The starting design was a nanobody modelled against a peptidyl-prolyl cis-trans isomerase from Bifidobacterium, possibly just one domain of it, and it sat on a largely helical surface. All structures were computed, and every statement about binding is a prediction drawn from those models, with nothing measured. Numbering runs sequentially along each chain, without an antibody scheme.

The target sequence was: MSVTEAVNFVAADREEAAARFAEVVRYNIRRYMRLTGKLQKDLAKAMGVTRPAVTQMLNGTTKIKLEQLYLAARELGVTVNDLIDDTYYRQDEDFVARMQENEKTVAGNSKPRFFVGLLSETEFVAGHGFEPWTSGL

The nanobody began as: QVQLQESGGGLVQAGGSLRLSCAASGITLSTNHLAWYRQTPGKQRERIAIIFKNGNIEYVDSVKGRFTISRDDAKNTMYLQMNSLIPEDTAVYYCNLLDPGVPGGQSFWGRGTQVTVSS

Folding the sequences together gives this model.
Amino acid sequence: MSVTEAVNFVAADREEAAARFAEVVRYNIRRYMRLTGKLQKDLAKAMGVTRPAVTQMLNGTTKIKLEQLYLAARELGVTVNDLIDDTYYRQDEDFVARMQENEKTVAGNSKPRFFVGLLSETEFVAGHGFEPWTSGL
Amino acid sequence: QVQLQESGGGLVQAGGSLRLSCAASGITLSTNHLAWYRQTPGKQRERIAIIFKNGNIEYVDSVKGRFTISRDDAKNTMYLQMNSLIPEDTAVYYCNLLDPGVPGGQSFWGRGTQVTVSS
């Protein structure tokens, strides 16, 4: 391995780790929004930004500043530690991996009818008790 | 298992007060989001008050200044003090606990208690 290849490998590893961290944060923000019934407009007000800016943050198009992360946590009724905790993200990731393994076993042409993390929160909200009356409207 | 039991409902004259209680077993209230909802026949349940996990409290506009949500961690019980009641407050009131410790999150609901405000 050349020195140039070793430097590029280290840079790519840092970028991958940072991207995963950012994805965990966005996942948790979406999760706590669903659990609490908070909308993007509520986060926009709390962060002092526009609603489209929140959409871009949650899509990963723009970065979330440290101060914005704190304000989002406060609006969602949780802490910054709750937003960076990857416990629920990892559980969703493991379930998606098991669904993909099942697809391979069932001739590889079956697809999940739904995204597990989103489905769990959606079905819970839509059918049971997350205020089905305030979400999905 | 997790059980939530509301009490304190009943018939009250307009301008009166009631205090609702929600006793929990099988789960600790202090580490969760806690809410009161109400429902009138033919309408969707409405969240009217919430204590977030971080301790922040919010109310819908229609009850602000009249209702107070609180909890007593030693008794593992949540309360809703309802003052200056009006006939529009007539509903079944439900306590709700949102436990983020289950994958996908989960709400637990009480059976509800009727509040009737007569004019």
């Amino acid at each position: 391995m050349s020195v140039t290849e070793a430097v590029n490998f280290v840079a790519a590893d840092r970028e991958e780790a940072a991207a995963r961290f950012a994805e965990v944060v966005r996942y948790n923000i979406r999760r706590y929004m669903r659990l609490t019934g908070k909308l993007q407009k509520d986060l926009a007000k709390a962060m002092g930004v526009t609603r489209p800016a929140v959409t871009q943050m949650l899509n990963g198009t723009t970065k979330i500043k440290l101060e914005q992360l704190y304000l989002a946590a406060r609006e969602l009724g949780v802490t910054v530690n709750d937003l960076i905790d990857d416990t629920y993200y990892r559980q969703d990731e493991d379930f998606v991996a098991r669904m993909q393994e099942n697809e391979k076993t069932v001739a590889g042409n079956s697809k999940p009818r739904f995204f597990v993390g989103l489905l769990s929160e959606t079905e819970f909200v839509a059918g049971h008790g997350f205020e089905p009356w305030t979400s999905g409207l | 298992q997790v059980q939530l039991q509301e009490s304190g409902g009943g018939l009250v004259q307009a301008g009166g007060s009631l205090r609702l209680s929600c006793a929990a077993s099988g789960i600790t209230l202090s580490t969760n989001h806690l809410a009161w909802y109400r429902q009138t026949p033919g309408k969707q349940r409405e969240r009217i008050a919430i204590i977030f996990k971080n301790g922040n409290i919010e109310y819908v506009d229609s009850v602000k200044g009249r209702f107070t949500i609180s909890r007593d961690d030693a008794k593992n019980t949540m309360y809703l003090q309802m003052n200056s009641l009006i006939p529009e407050d007539t509903a079944v009131y439900y306590c709700n606990l949102l436990d983020p410790g289950v994958p996908g999150g989960q709400s637990f609901w009480g059976r509800g208690t009727q509040v009737t405000v007569s004019s």

Its CDR2 lay along the target's loop around G77. There the binder's F52 packed, K53 and N54 made backbone hydrogen bonds, and K53 and E58 formed salt bridges with the target's D82 and K38, respectively. H33 in CDR1 also touched that loop. In CDR3, L98 rested on the target's L35 and F130, P100 made backbone hydrogen bonds with R31 and Y88, and P103 leaned on Q91. This design was the first incumbent, the best so far, against which a step was judged.

The first step was K53N+P100Y+G104A, a probable impairment of binding. The variant could not be placed confidently on the target. Asparagine gave up the charge that K53 had offered the target's D82, tyrosine added bulk near R31, and alanine replaced a glycine that had hardly touched anything. Any of them could have contributed.

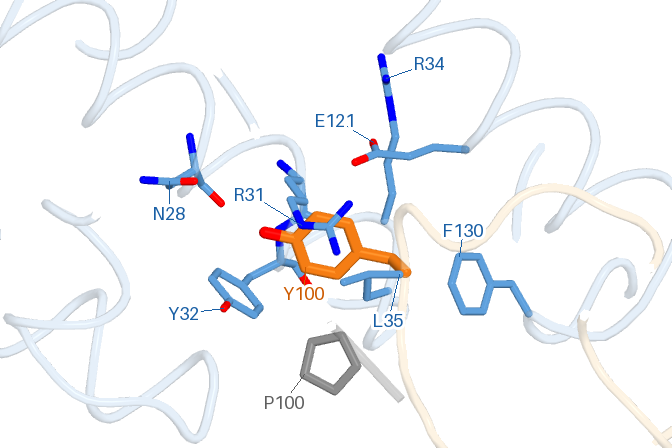
P100Y near the target's R31, Y32 and L35, with the old side chain gray, the new one orange and target residues blue. These views use one predicted model apiece and draw its polar contacts as dashes; some don't hold up in repeat predictions, and the text doesn't count them.

Following F52W+K53Y+N56S, the target was predicted to be bound worse than by the incumbent. Again no reliable pose emerged. The binder's F52 had fitted against the target's T36, K38, L76 and G77, K53 had paired with D82, and N56 had hydrogen-bonded to the backbone of R74. Larger rings and a lost charge may have unsettled CDR2, although the mutations were not tested separately.

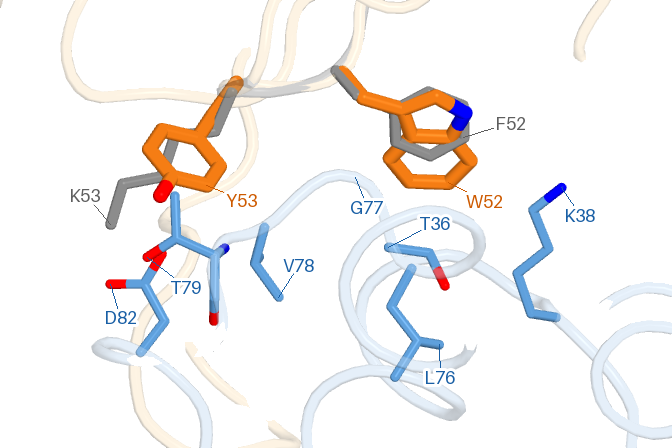
F52W+K53Y beside the target's T36, K38, G77 and D82.

The P103R variant showed greatly improved predicted binding and became the incumbent. Where proline had only packed on the target's Q91, arginine formed a salt bridge with D92, lay against L118 and L119, and made backbone hydrogen bonds with Y27 and R34. Its long, positively charged side chain probably suited a site that offered both greasy surface and an acid. The pose shifted too, bringing the binder's P100 against the target's Y32 and L35 but breaking its bond to R31.

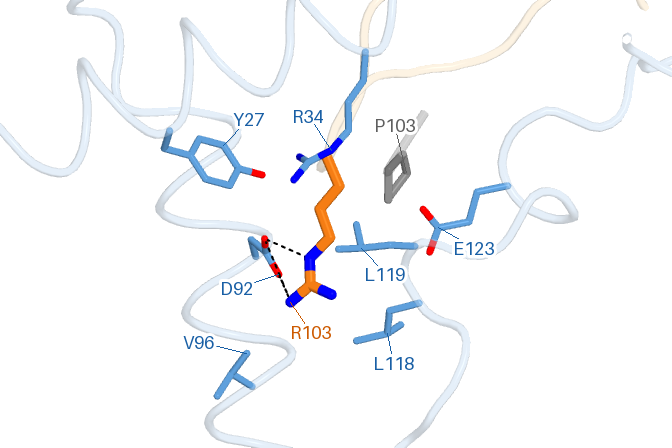
P103R among the target's Y27, R34, D92, L118 and L119.

Once N54L+L98F+S107G was made, the binder was expected to grip far more loosely than the incumbent. The binder's N54 had hydrogen-bonded to the target's backbone at G77 and V78, L98 had packed on L35, and S107 had only brushed F124. Leucine has no polar group to offer that loop, and phenylalanine might have crowded L35, but without a trustworthy pose these remained guesses.

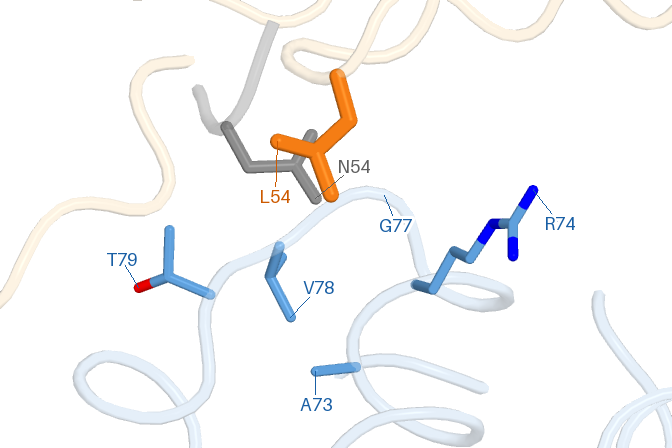
N54L next to the target's G77, V78 and T79.

Then came F52V alone, probably a severe impairment. The phenylalanine had covered the target's T36, L76 and G77, and with valine the model found no convincing placement. Valine is hydrophobic too, so the likely lesson was that this patch needed the reach and flat face of the ring.

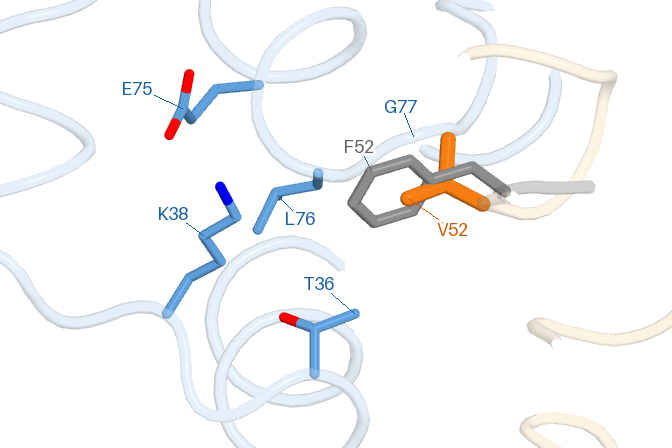
F52V facing the target's T36, L76 and G77.

With F52S+G101R+Q106Y, the target was predicted to be bound far worse than by the incumbent, and the pose was again uncertain. Serine removed the same ring. Arginine replaced a glycine that had made a backbone hydrogen bond with the target's R31, possibly bringing like charges together, while Q106 had merely grazed L35. Losing the ring could have been enough, though the other mutations were not cleared.

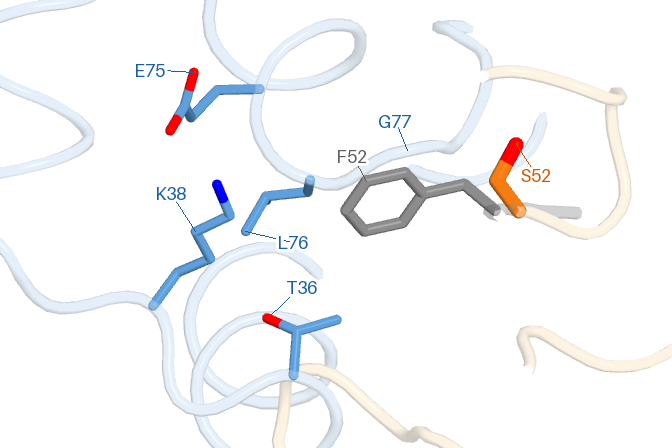
F52S opposite the target's T36, L76 and G77.

The E58D+P100V+R103P variant showed sharply reduced predicted binding, with no dependable pose. It shortened the acid that had reached the target's K38, altered the packing on Y32 and L35, and took away the arginine paired with D92. That reversal undid the earlier gain and was the natural suspect, but it did not come alone.

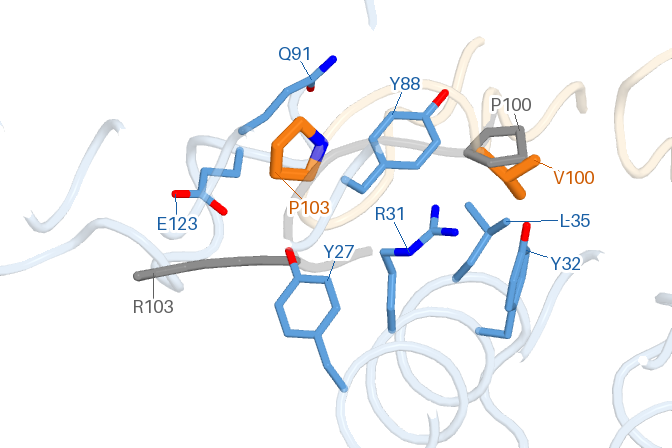
R103P+P100V near the target's Y27, Y32, L35 and Y88.

Once F52V+L98I+R103K was made, the modelled grip was much looser than the incumbent's. Isoleucine reshaped the side chain that had lain on the target's L35, and lysine kept a positive charge for D92, but the complex could not be modelled with confidence. Since F52V had been so costly by itself, this step said little about whether lysine could stand in for arginine.

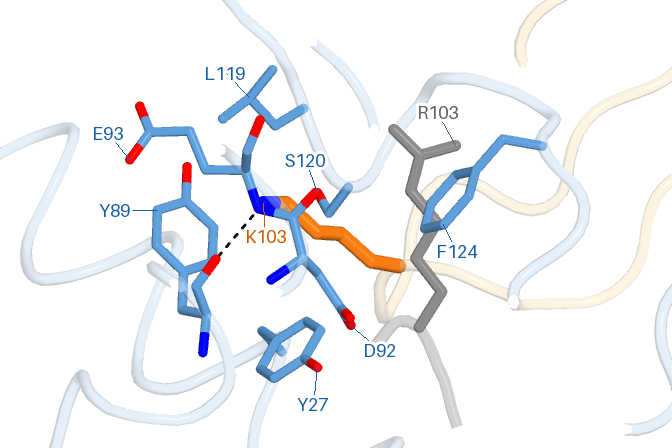
R103K with the target's Y27, D92 and L119.

H33F+G104D+S107F was a probable improvement, and all three mutations were carried forward. Histidine had touched the target's L35 and G77, whereas in the shifted pose F33 packed on Y32 and T36, a plausible home for a nonpolar ring. The binder's D104 formed a salt bridge with the target's R34 and packed on F124, where glycine had made only glancing contact. F107 just skimmed L35 and H128. The contacts pointed to positions 33 and 104, without establishing the share of either.

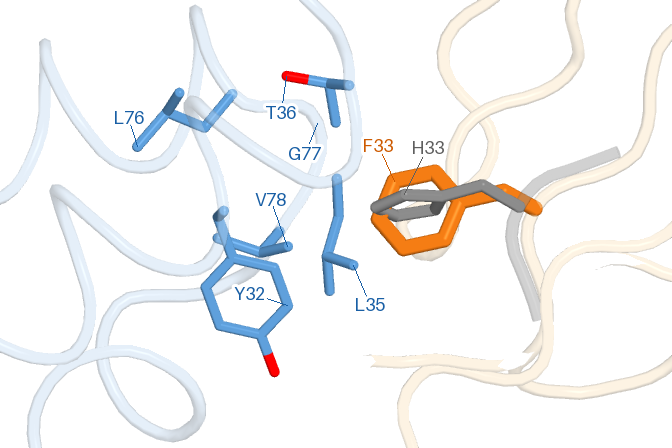
H33F beside the target's Y32, L35 and T36.

Following P100D+G101S+Q106R, the target was predicted to be bound better still, and this variant took over as incumbent. The binder's D100 kept proline's backbone hydrogen bond with the target's R31 and added both packing and a hydrogen bond with Y32. S101 made a backbone hydrogen bond with Y88, which glycine had scarcely reached, while position 106 had no lasting contact before or after. The pose moved, so that F33 also met the target's V78 and R103 lay on Y88. The added polar contacts may have explained the gain.

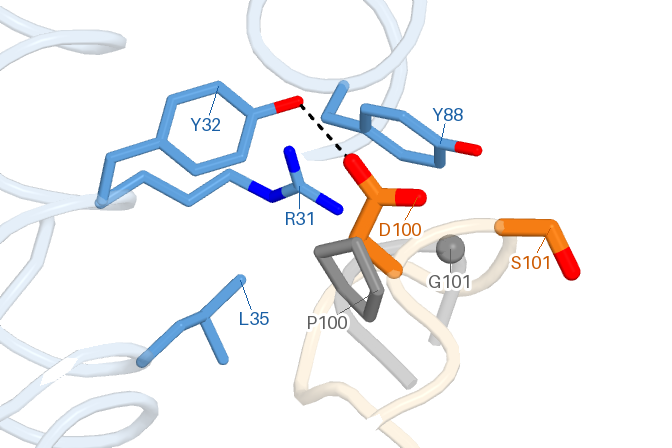
P100D+G101S near the target's R31, Y32 and Y88.

The K53R+D100G+R103D variant showed heavily reduced predicted binding. The binder's R53 preserved lysine's bonds to the target's G77 and D82. G100, however, lost its hold on R31 and Y32, and D103 lost the bonds to R31 and D92, leaving only a faint touch on Y88. An acid was presumably a poor partner for the acidic D92, and the damage appeared to lie in CDR3.

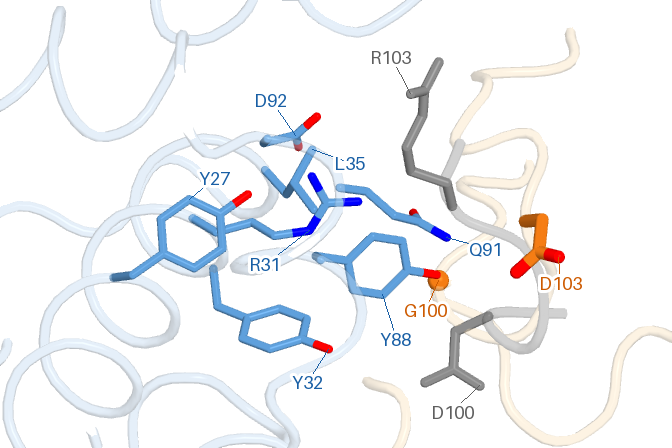
R103D+D100G with the target's R31, Y32, Y88 and D92.

Once F33L+L98M+S101I was made, the binder was expected to hold on far more loosely than the incumbent. Its L33 still touched the target's T36 but no longer Y32 or V78. M98 kept the packing on L35, and I101 kept the backbone bond with Y88. The missing ring was the clearest change, though these contacts did not fully account for so large a drop.

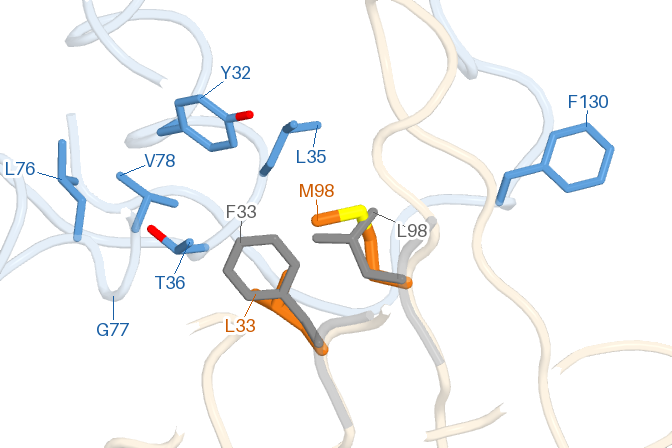
F33L+L98M by the target's Y32, L35, T36 and V78.

F33L+D100V+R103H was a probable impairment. Again the binder's L33 reached only the target's T36. V100 kept the backbone bond with R31 but traded Y32 for packing on L35. H103 stayed well engaged, hydrogen-bonding to Y27 and D92, yet it made no salt bridge. This variant lost less than the previous one with F33L, a reminder that accompanying mutations mattered.

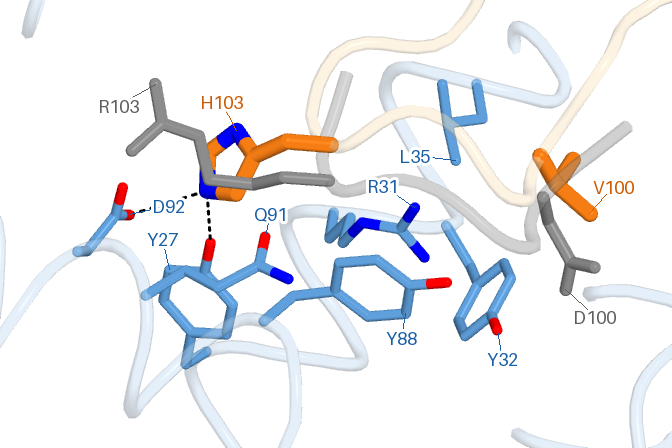
R103H+D100V among the target's Y27, Y32, L35 and D92.

After N56S+N96M+G105K, the target was predicted to be bound worse than by the incumbent. The shorter serine lost N56's hydrogen bond to the backbone of the target's R74, and neither M96 nor K105 found a steady partner. As the pose shifted, the binder's D100 gained a salt bridge with the target's R31, but the backbone bonds from positions 100 to 102 disappeared. The new charge pair apparently did not make up for them.

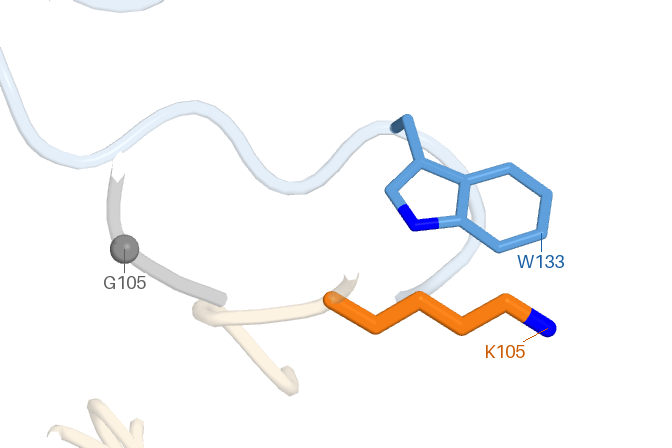
G105K and the target's W133.

The D100I variant showed reduced predicted binding. Isoleucine made backbone hydrogen bonds with the target's R31 and Y88 but lost aspartate's hydrogen bond and packing with Y32. Because this mutation came alone, it suggested that aspartate's polar side chain contributed something a branched hydrocarbon could not, consistent with the valine and glycine variants.

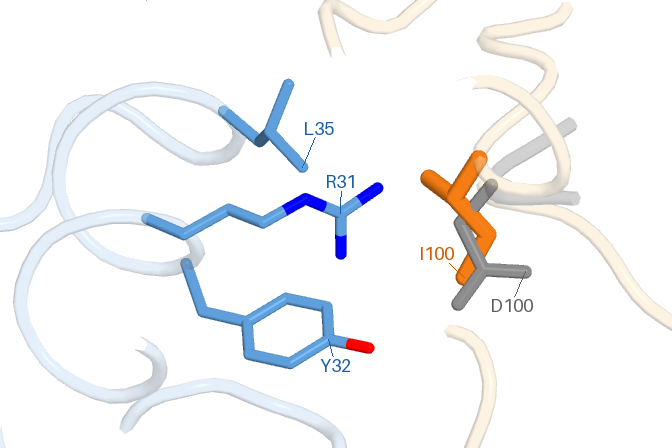
D100I alongside the target's R31, Y32 and L35.

The best design overall was therefore H33F+P100D+G101S+P103R+G104D+Q106R+S107F, with a confidently modelled interface and far better predicted binding than the start. In its pose, the binder's F107 packed on the target's L35 and F130, and D104 lay on T122, no longer paired with R34.

Its sequence was: QVQLQESGGGLVQAGGSLRLSCAASGITLSTNFLAWYRQTPGKQRERIAIIFKNGNIEYVDSVKGRFTISRDDAKNTMYLQMNSLIPEDTAVYYCNLLDDSVRDGRFFWGRGTQVTVSS

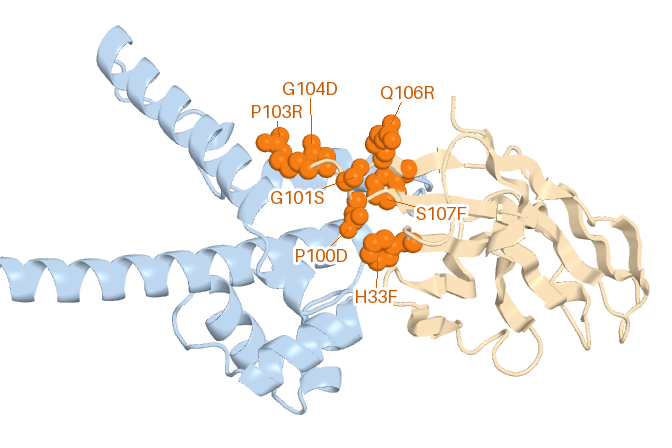
The whole final complex, with the target pale blue, the binder pale orange and side chains that differ from the start as orange spheres.

So what did this target want from a binder? The predictions most clearly favored arginine at 103, reaching the target's D92, phenylalanine at 52, covering T36, L76 and G77, and aspartate at 100, bonding with Y32. Each was supported by a single mutation. On weaker evidence, they favored phenylalanine at 33 against the target's Y32 and V78, and keeping K53, N54, N56 and E58 as polar partners for the G77 loop and its neighbors, with L98 on L35. They argued against shrinking the rings at 33 and 52, putting a branched hydrocarbon at 100, removing the positive charge at 103, or disturbing the CDR3 backbone where it met the target's R31 and Y88.